User: The target is a PqqD family protein from a Candidatus Competibacteraceae bacterium, with this sequence: MNAVYKRQDRVVTREIAGEVLLVPIHGDVADMNYLFMLNPVSAHIWQRLDGATPVSAIVESVCETFEVDPTQAEQDTSAFLDDLLSSNLLTRVEP

The starting binder is a nanobody, numbered sequentially along its chain: DVQLVESGGGLVQPGGSLRLSCAASESISSRASLAWYRQGPGEQRELVAVIYSGGRTTYADSVKGRFTISRDNAKNMVYLLMSNLRPEDTAVYYCNRYYMIPWGQGTQVTVSS

Where does it sit?

Advisor: Every structure and outcome here is a prediction, and none rests on a binding measurement. The site spans a target strand carrying F36 and M37, the loop residue N39, and helical surface including S42 and Q72 to D83. In the binder's CDR3, Y98, Y99 and I101 make backbone hydrogen bonds with target N39, S42 and M37, while M100 rests on F36 and R97 forms a salt bridge with D83. CDR1 and CDR2 meet the helical side. Each trial is compared with the parent, the best design so far.

User: Does the S33N/M100H variant retain less predicted affinity than the parent?

Advisor: Yes, it retains less. In the parent, S33 in CDR1 hydrogen bonds to target D76 and M100 lies against target F36. The variant has no reliable pose. A polar histidine may suit that hydrophobic contact poorly, but either substitution could be responsible.

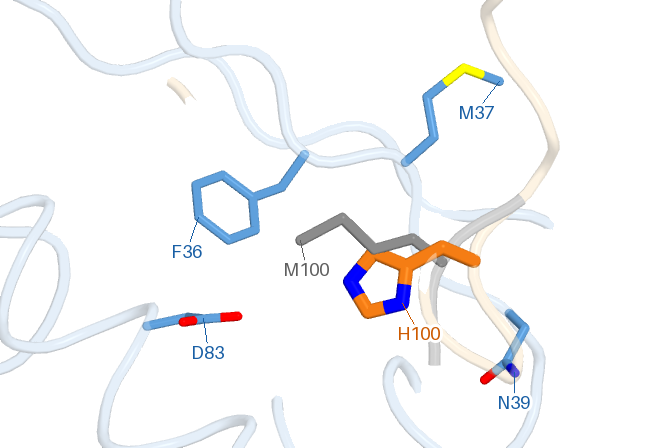
M100H overlaid on the earlier pose near target F36, M37, N39 and D83, with the old side chain gray, the new one orange and the target blue. Here and below, any dashes link polar atoms that lie close in one sampled model; the text counts only contacts that most of the models share.

User: Summarise the predicted binding consequence of S53T/M100E.

Advisor: Reduced binding, with an uncertain pose. S53 in CDR2 only grazes target Q75. Glutamate at 100 would bring a charge beside target F36 and the acidic D83, a plausible cause, though it is not tested alone.

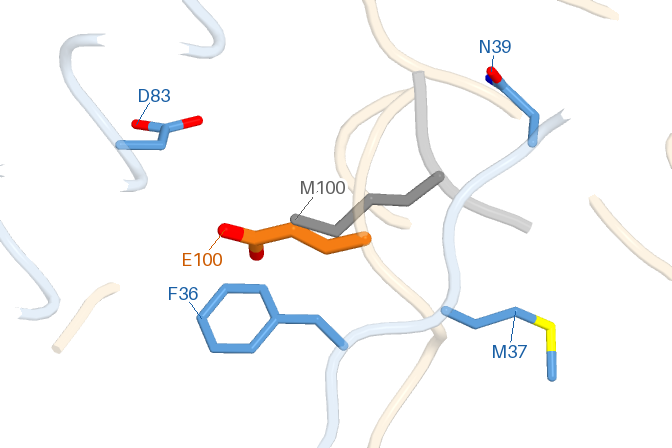
M100E with target F36, M37, N39 and D83.

User: What would you expect I101V to do to binding strength?

Advisor: Probably weaken it. Binder I101 pairs its backbone with target M37 and packs against E19 and M37. Valine is just one carbon smaller, yet the model cannot settle on a placement, suggesting that the extra packing helps hold CDR3 against the strand.

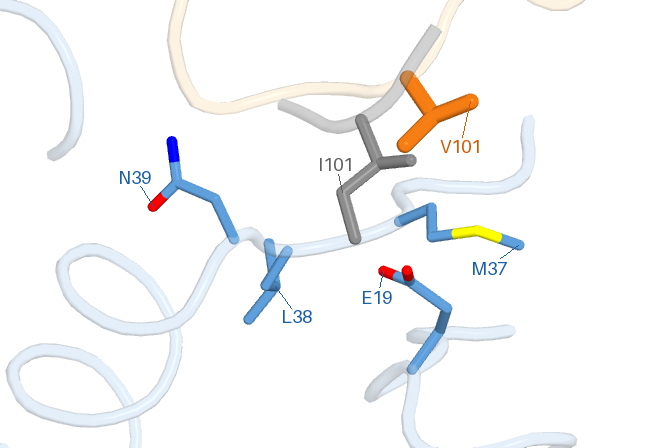
I101V with target E19, M37, L38 and N39.

User: Is A32V/Y52D predicted to be beneficial, detrimental or neutral?

Advisor: Roughly neutral, so the parent stays. V32 in CDR1 brushes more of the target helix than alanine does, and D52 in CDR2 packs on target Q72 as tyrosine does. The pose shifts: binder S33 and S53 gain hydrogen bonds to D76 and Q72, while R31 loses its salt bridge to D82 and Y99 its packing on D83. These changes may cancel.

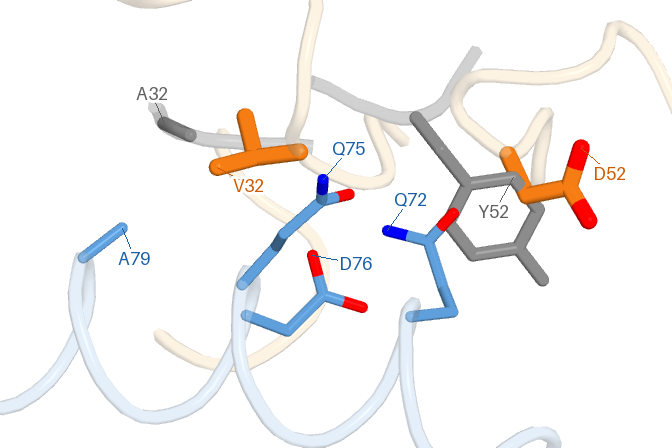
Y52D and A32V with target Q72, Q75, D76 and A79.

User: Does L34M/Y98P have less modelled affinity than the parent?

Advisor: Yes, less, and no dependable pose emerges. L34 in CDR1 has no steady contact with the target, while Y98 bonds to target N39 through its backbone. Proline could constrain that stretch of CDR3, although methionine at 34 might also disturb the binder's own core.

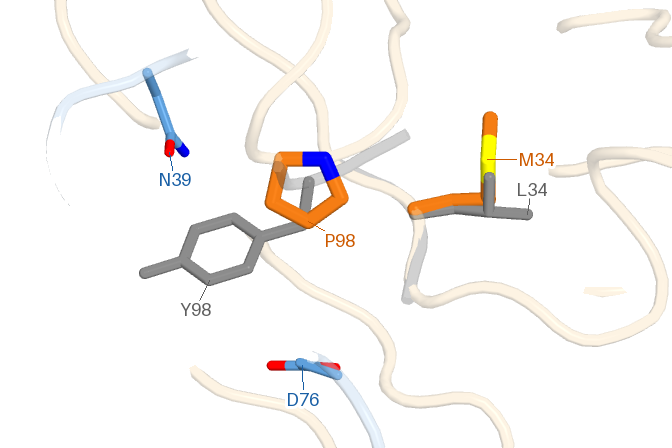
Y98P and L34M overlaid on the earlier pose, with target N39 and D76.

User: How would you sum up the prediction for Y52D/M100L?

Advisor: Enhanced binding, and this becomes the parent. D52 keeps the contact with target Q72, and L100 the contact with F36. Binder R31 gains packing on Q75, and S33 a backbone hydrogen bond to D76. Leucine, hydrophobic and less flexible than methionine, may sit better against F36, but neither substitution is isolated.

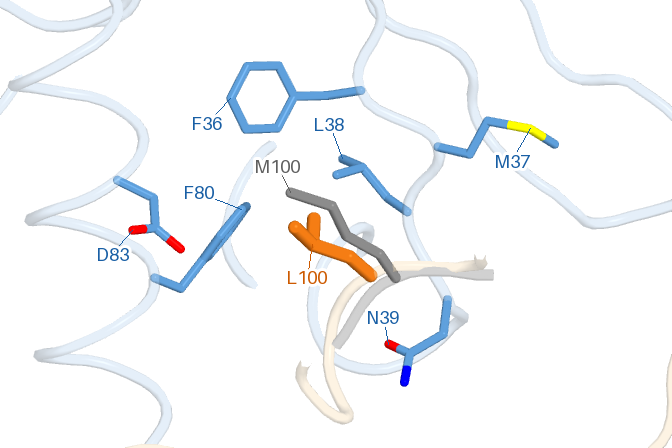
M100L with target F36, M37, L38, N39, F80 and D83.

User: What is S33K/D52E likely to do to binding?

Advisor: Probably weaken it greatly. The parent's small S33 hydrogen bonds to target Q72 and D76, with D52 against Q72. Both replacements are longer and may crowd the helix, even though lysine complements the charge of D76. The variant cannot be placed with confidence, so this remains an inference.

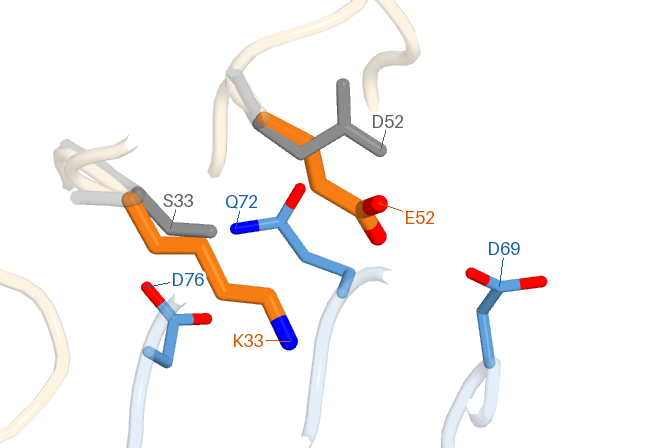
S33K and D52E overlaid on the earlier pose, with target D69, Q72 and D76.

User: Choose a label for the predicted effect of A32M/P102A: beneficial, detrimental or neutral.

Advisor: Strongly beneficial, and both substitutions carry forward. P102 in CDR3 has no steady target contact, whereas A102 packs on F36. Residue 32 trades light contact with target D76 and A79 for light contact with D83. As the pose shifts, binder D1 in the framework bonds to and packs on S87, and R97 bonds to S86. Binder R31 loses its packing on Q75, and S33 its bond to Q72 and backbone bond to D76. Removing proline may let CDR3 settle, but the credit belongs to the pair.

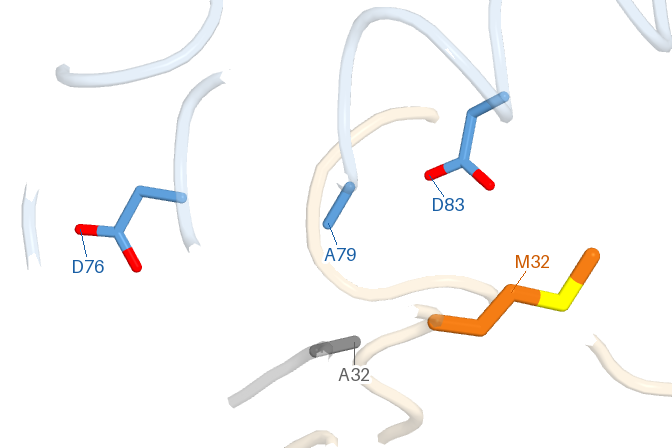
A32M with target D76, A79 and D83.

User: Is S29D/Y98I expected to retain less affinity than the parent?

Advisor: Yes, far less. S29 in CDR1 skims target D82, while D29 has no steady contact, perhaps because like charges repel. I98 only grazes N39, without the backbone hydrogen bond. Binder M32 and Y99 gain packing on D83 and S42, but D1 loses its packing on S87 and R97 its bond to S86.

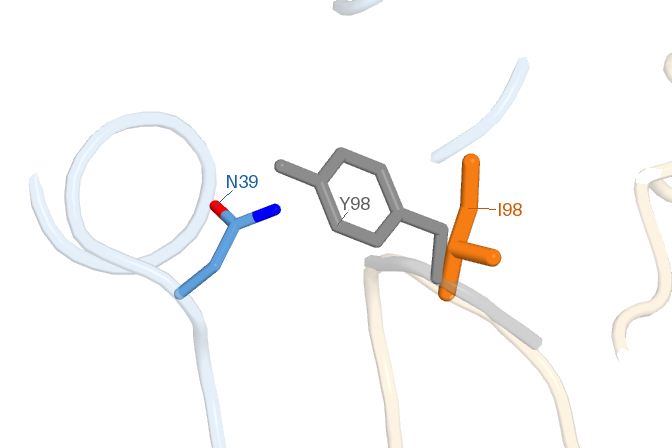
Y98I with target N39.

User: Summarise the computed effect of R31I/R97Q on binding.

Advisor: Greatly reduced binding. I31 in CDR1 packs on target D82 and S86 but gives up the salt bridge to D82. R97 lies on D83 and bonds to S86 and S87, whereas Q97 keeps only the bond to S87. Binder D1 also lets go of S87. Removing two positive charges beside an acidic helix is a likely cost.

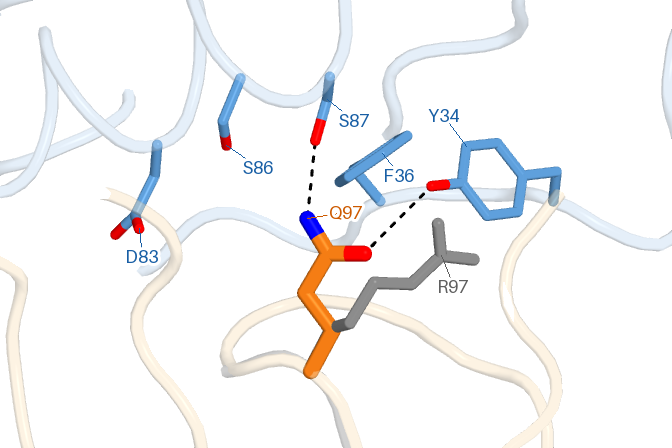
R97Q with target Y34, F36, D83, S86 and S87, the old binder overlaid on the new pose.

User: What do you expect from S33P?

Advisor: Probably weaker binding. Serine now barely reaches target A79, and proline barely reaches D76. The larger changes are elsewhere: binder R97 trades its bonds to S86 and S87 for a salt bridge with D83, and D1 loses packing on S87, though M32 and Y99 gain some on D83 and S42. Proline may act indirectly, by reshaping CDR1.

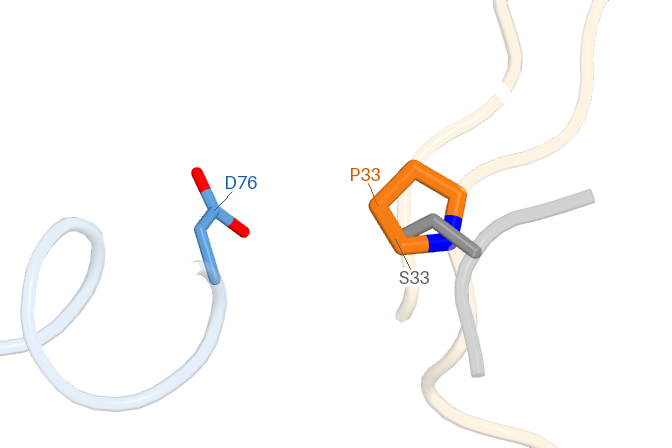
S33P with target D76.

User: Which label fits the prediction for M32I: beneficial, detrimental or neutral?

Advisor: Strongly detrimental, with no trustworthy pose. Binder M32 touches target D83 only lightly, so that contact does not explain the loss. Isoleucine branches near the backbone and may fit this pose poorly, although valine, also branched, was tolerated alongside Y52D in the starting design.

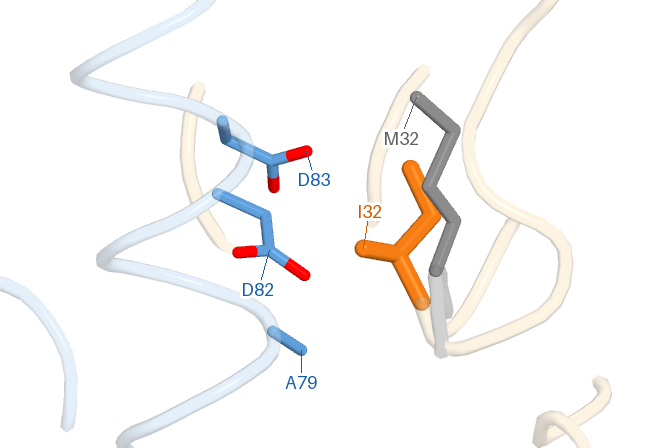
M32I overlaid on the earlier pose, with target A79, D82 and D83.

User: Does Y98P alone leave less predicted affinity than the parent has?

Advisor: Yes, much less. The backbone hydrogen bond to target N39 survives, and only binder D1's packing on S87 is lost, so the contacts explain little. Tyrosine may support the shape of CDR3 in a way that proline cannot.

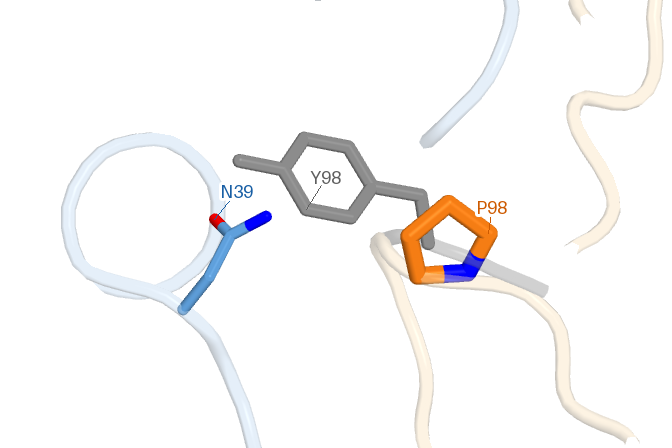
Y98P with target N39.

User: Sum up what Y99S/L100I is predicted to do to binding.

Advisor: Sharply reduced binding, with the placement left in doubt. In the parent, Y99 packs on target N39, V41, D76, A79 and F80 and bonds to S42 and D76. L100 nestles among F36, F80, D83, L84 and L89. Serine would leave the ring's space mostly empty, and isoleucine changes the shape offered to a largely hydrophobic pocket. Either could matter.

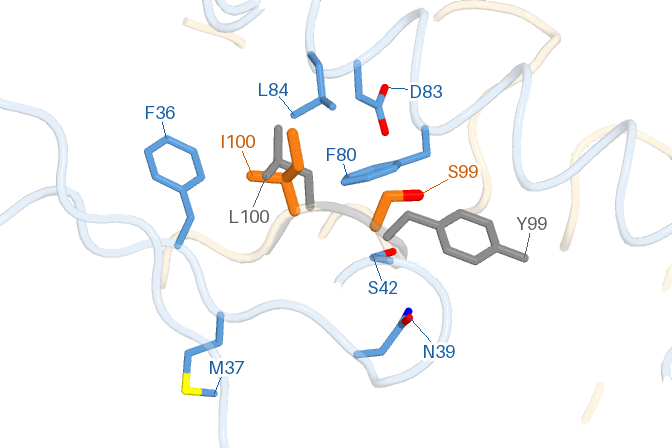
L100I and Y99S with target F36, M37, N39, S42, F80, D83 and L84.

User: How would you expect S53L/Y98T to affect binding strength?

Advisor: It would probably weaken it considerably, and the model finds no convincing pose. S53 makes only glancing contact with target Q75, and Y98 holds N39 by its backbone. Threonine, like proline and isoleucine, may fail to support the loop as tyrosine does, but the bulkier L53 could contribute.

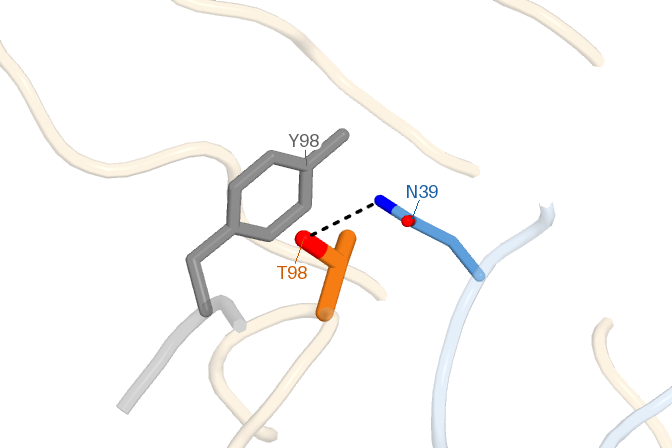
Y98T with target N39.

User: Beneficial, detrimental or neutral: what is the prediction for Y99G/L100F?

Advisor: Highly detrimental, and the pose is unresolved. Glycine removes the side chain that covers target A79 and F80 and loosens the backbone. Phenylalanine is hydrophobic but may be too large for leucine's place between F36 and L84. Their effects cannot be separated.

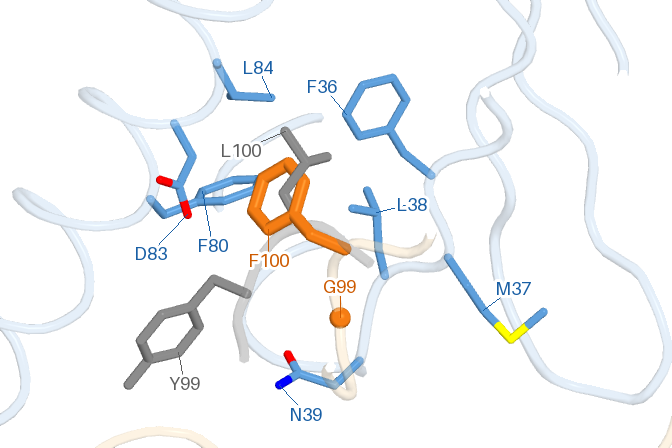
L100F and Y99G with target F36, M37, L38, N39, F80, D83 and L84.

User: Does Y99H retain less computed affinity than the parent?

Advisor: No, it holds more, and becomes the new parent. Histidine keeps the backbone bond to target S42 and the packing on D76, A79 and F80, and adds a side-chain hydrogen bond to S42. Tyrosine's bond to D76 and packing on N39 and V41 go, as does binder L100's contact with F80. A smaller ring that can bond to S42 seems to fit better.

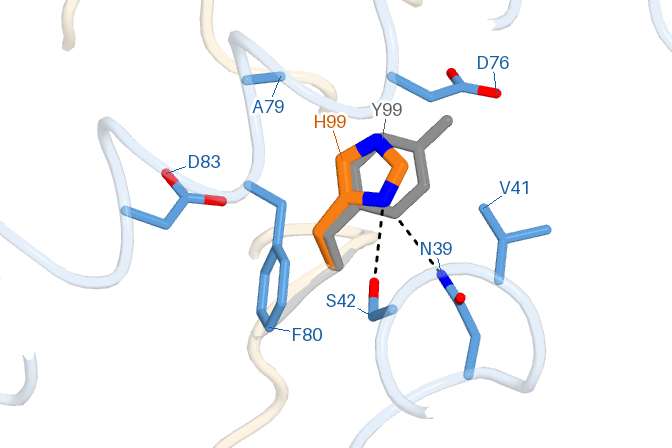
Y99H with target N39, V41, S42, D76, A79, F80 and D83.

User: Summarise the modelled consequence of R97N.

Advisor: Much reduced binding. Asparagine bonds to target D83 but loses arginine's bonds to S86 and S87. Binder H99 also loses its side-chain bond to S42 and its packing on A79. New contacts from R31 to S78, Y98 to N39 and L100 to F80 do not compensate. Arginine's reach, and perhaps its charge, appear to matter.

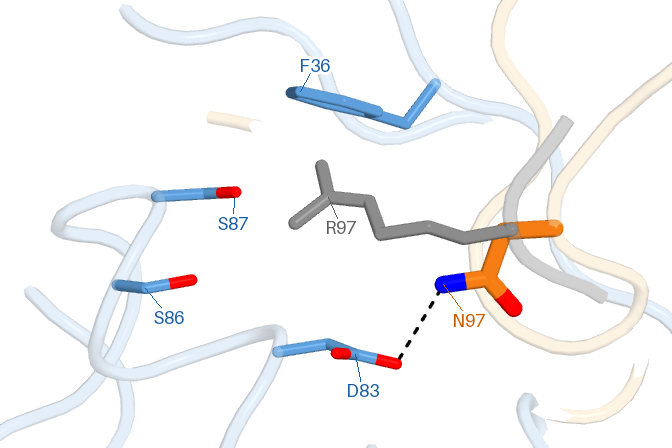
R97N with target F36, D83, S86 and S87.

User: What would you expect S33T/D52G to do to binding, if anything?

Advisor: Probably next to nothing, and the parent is kept. T33 grazes target A79 just as serine does, and G52 gives up only faint contacts with Q72 and Q75. Both positions appear peripheral in this pose.

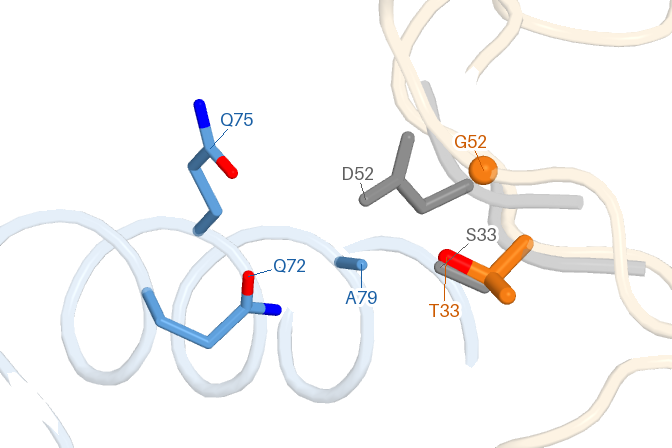
S33T and D52G with target Q72, Q75 and A79.

User: Which design comes out best overall?

Advisor: The one carrying A32M/Y52D/Y99H/M100L/P102A, which has a confidently modelled interface and is predicted to bind far better than the start: DVQLVESGGGLVQPGGSLRLSCAASESISSRMSLAWYRQGPGEQRELVAVIDSGGRTTYADSVKGRFTISRDNAKNMVYLLMSNLRPEDTAVYYCNRYHLIAWGQGTQVTVSS

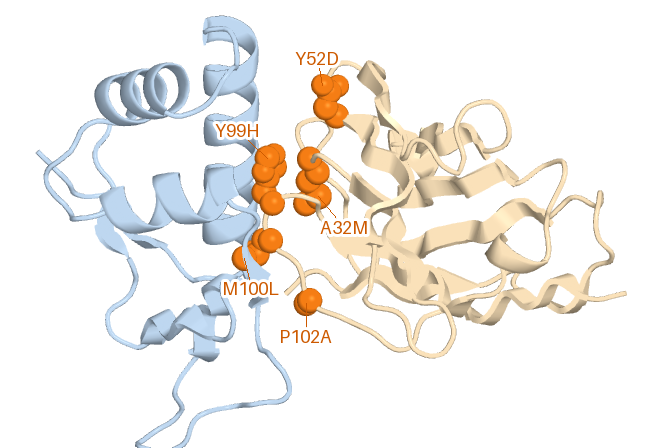
The final complex, with the target pale blue, the binder pale orange and the side chains that differ from the start as orange spheres.

User: What does this target want from a binder?

Advisor: The predictions favor an interface carried by CDR3, with backbone bonds from binder 98, 99 and 101 to target N39, S42 and M37. At 97 they favor arginine, lying over D83 and reaching S86 and S87. At 98 they favor tyrosine, for reasons the contacts leave unclear, and at 99 histidine, which packs on the helix while bonding to S42. Leucine at 100 fits among F36, L84 and L89, and isoleucine at 101 covers M37. Alanine at 102 rests on F36, though its gain comes jointly with methionine at 32. Around this core, binder D1 holds target S87, R56 bonds to Q72 and W103 packs on M37.

The predictions argue against shortening 97 or 101, isoleucine at 32, and proline at 33 or 98. Variants with a tiny residue at 99, or a polar, aromatic or beta-branched one at 100, also fare poorly, though always with a second substitution. Positions 33 and 52 tolerate the small threonine and glycine together, but not the long, charged lysine and glutamate.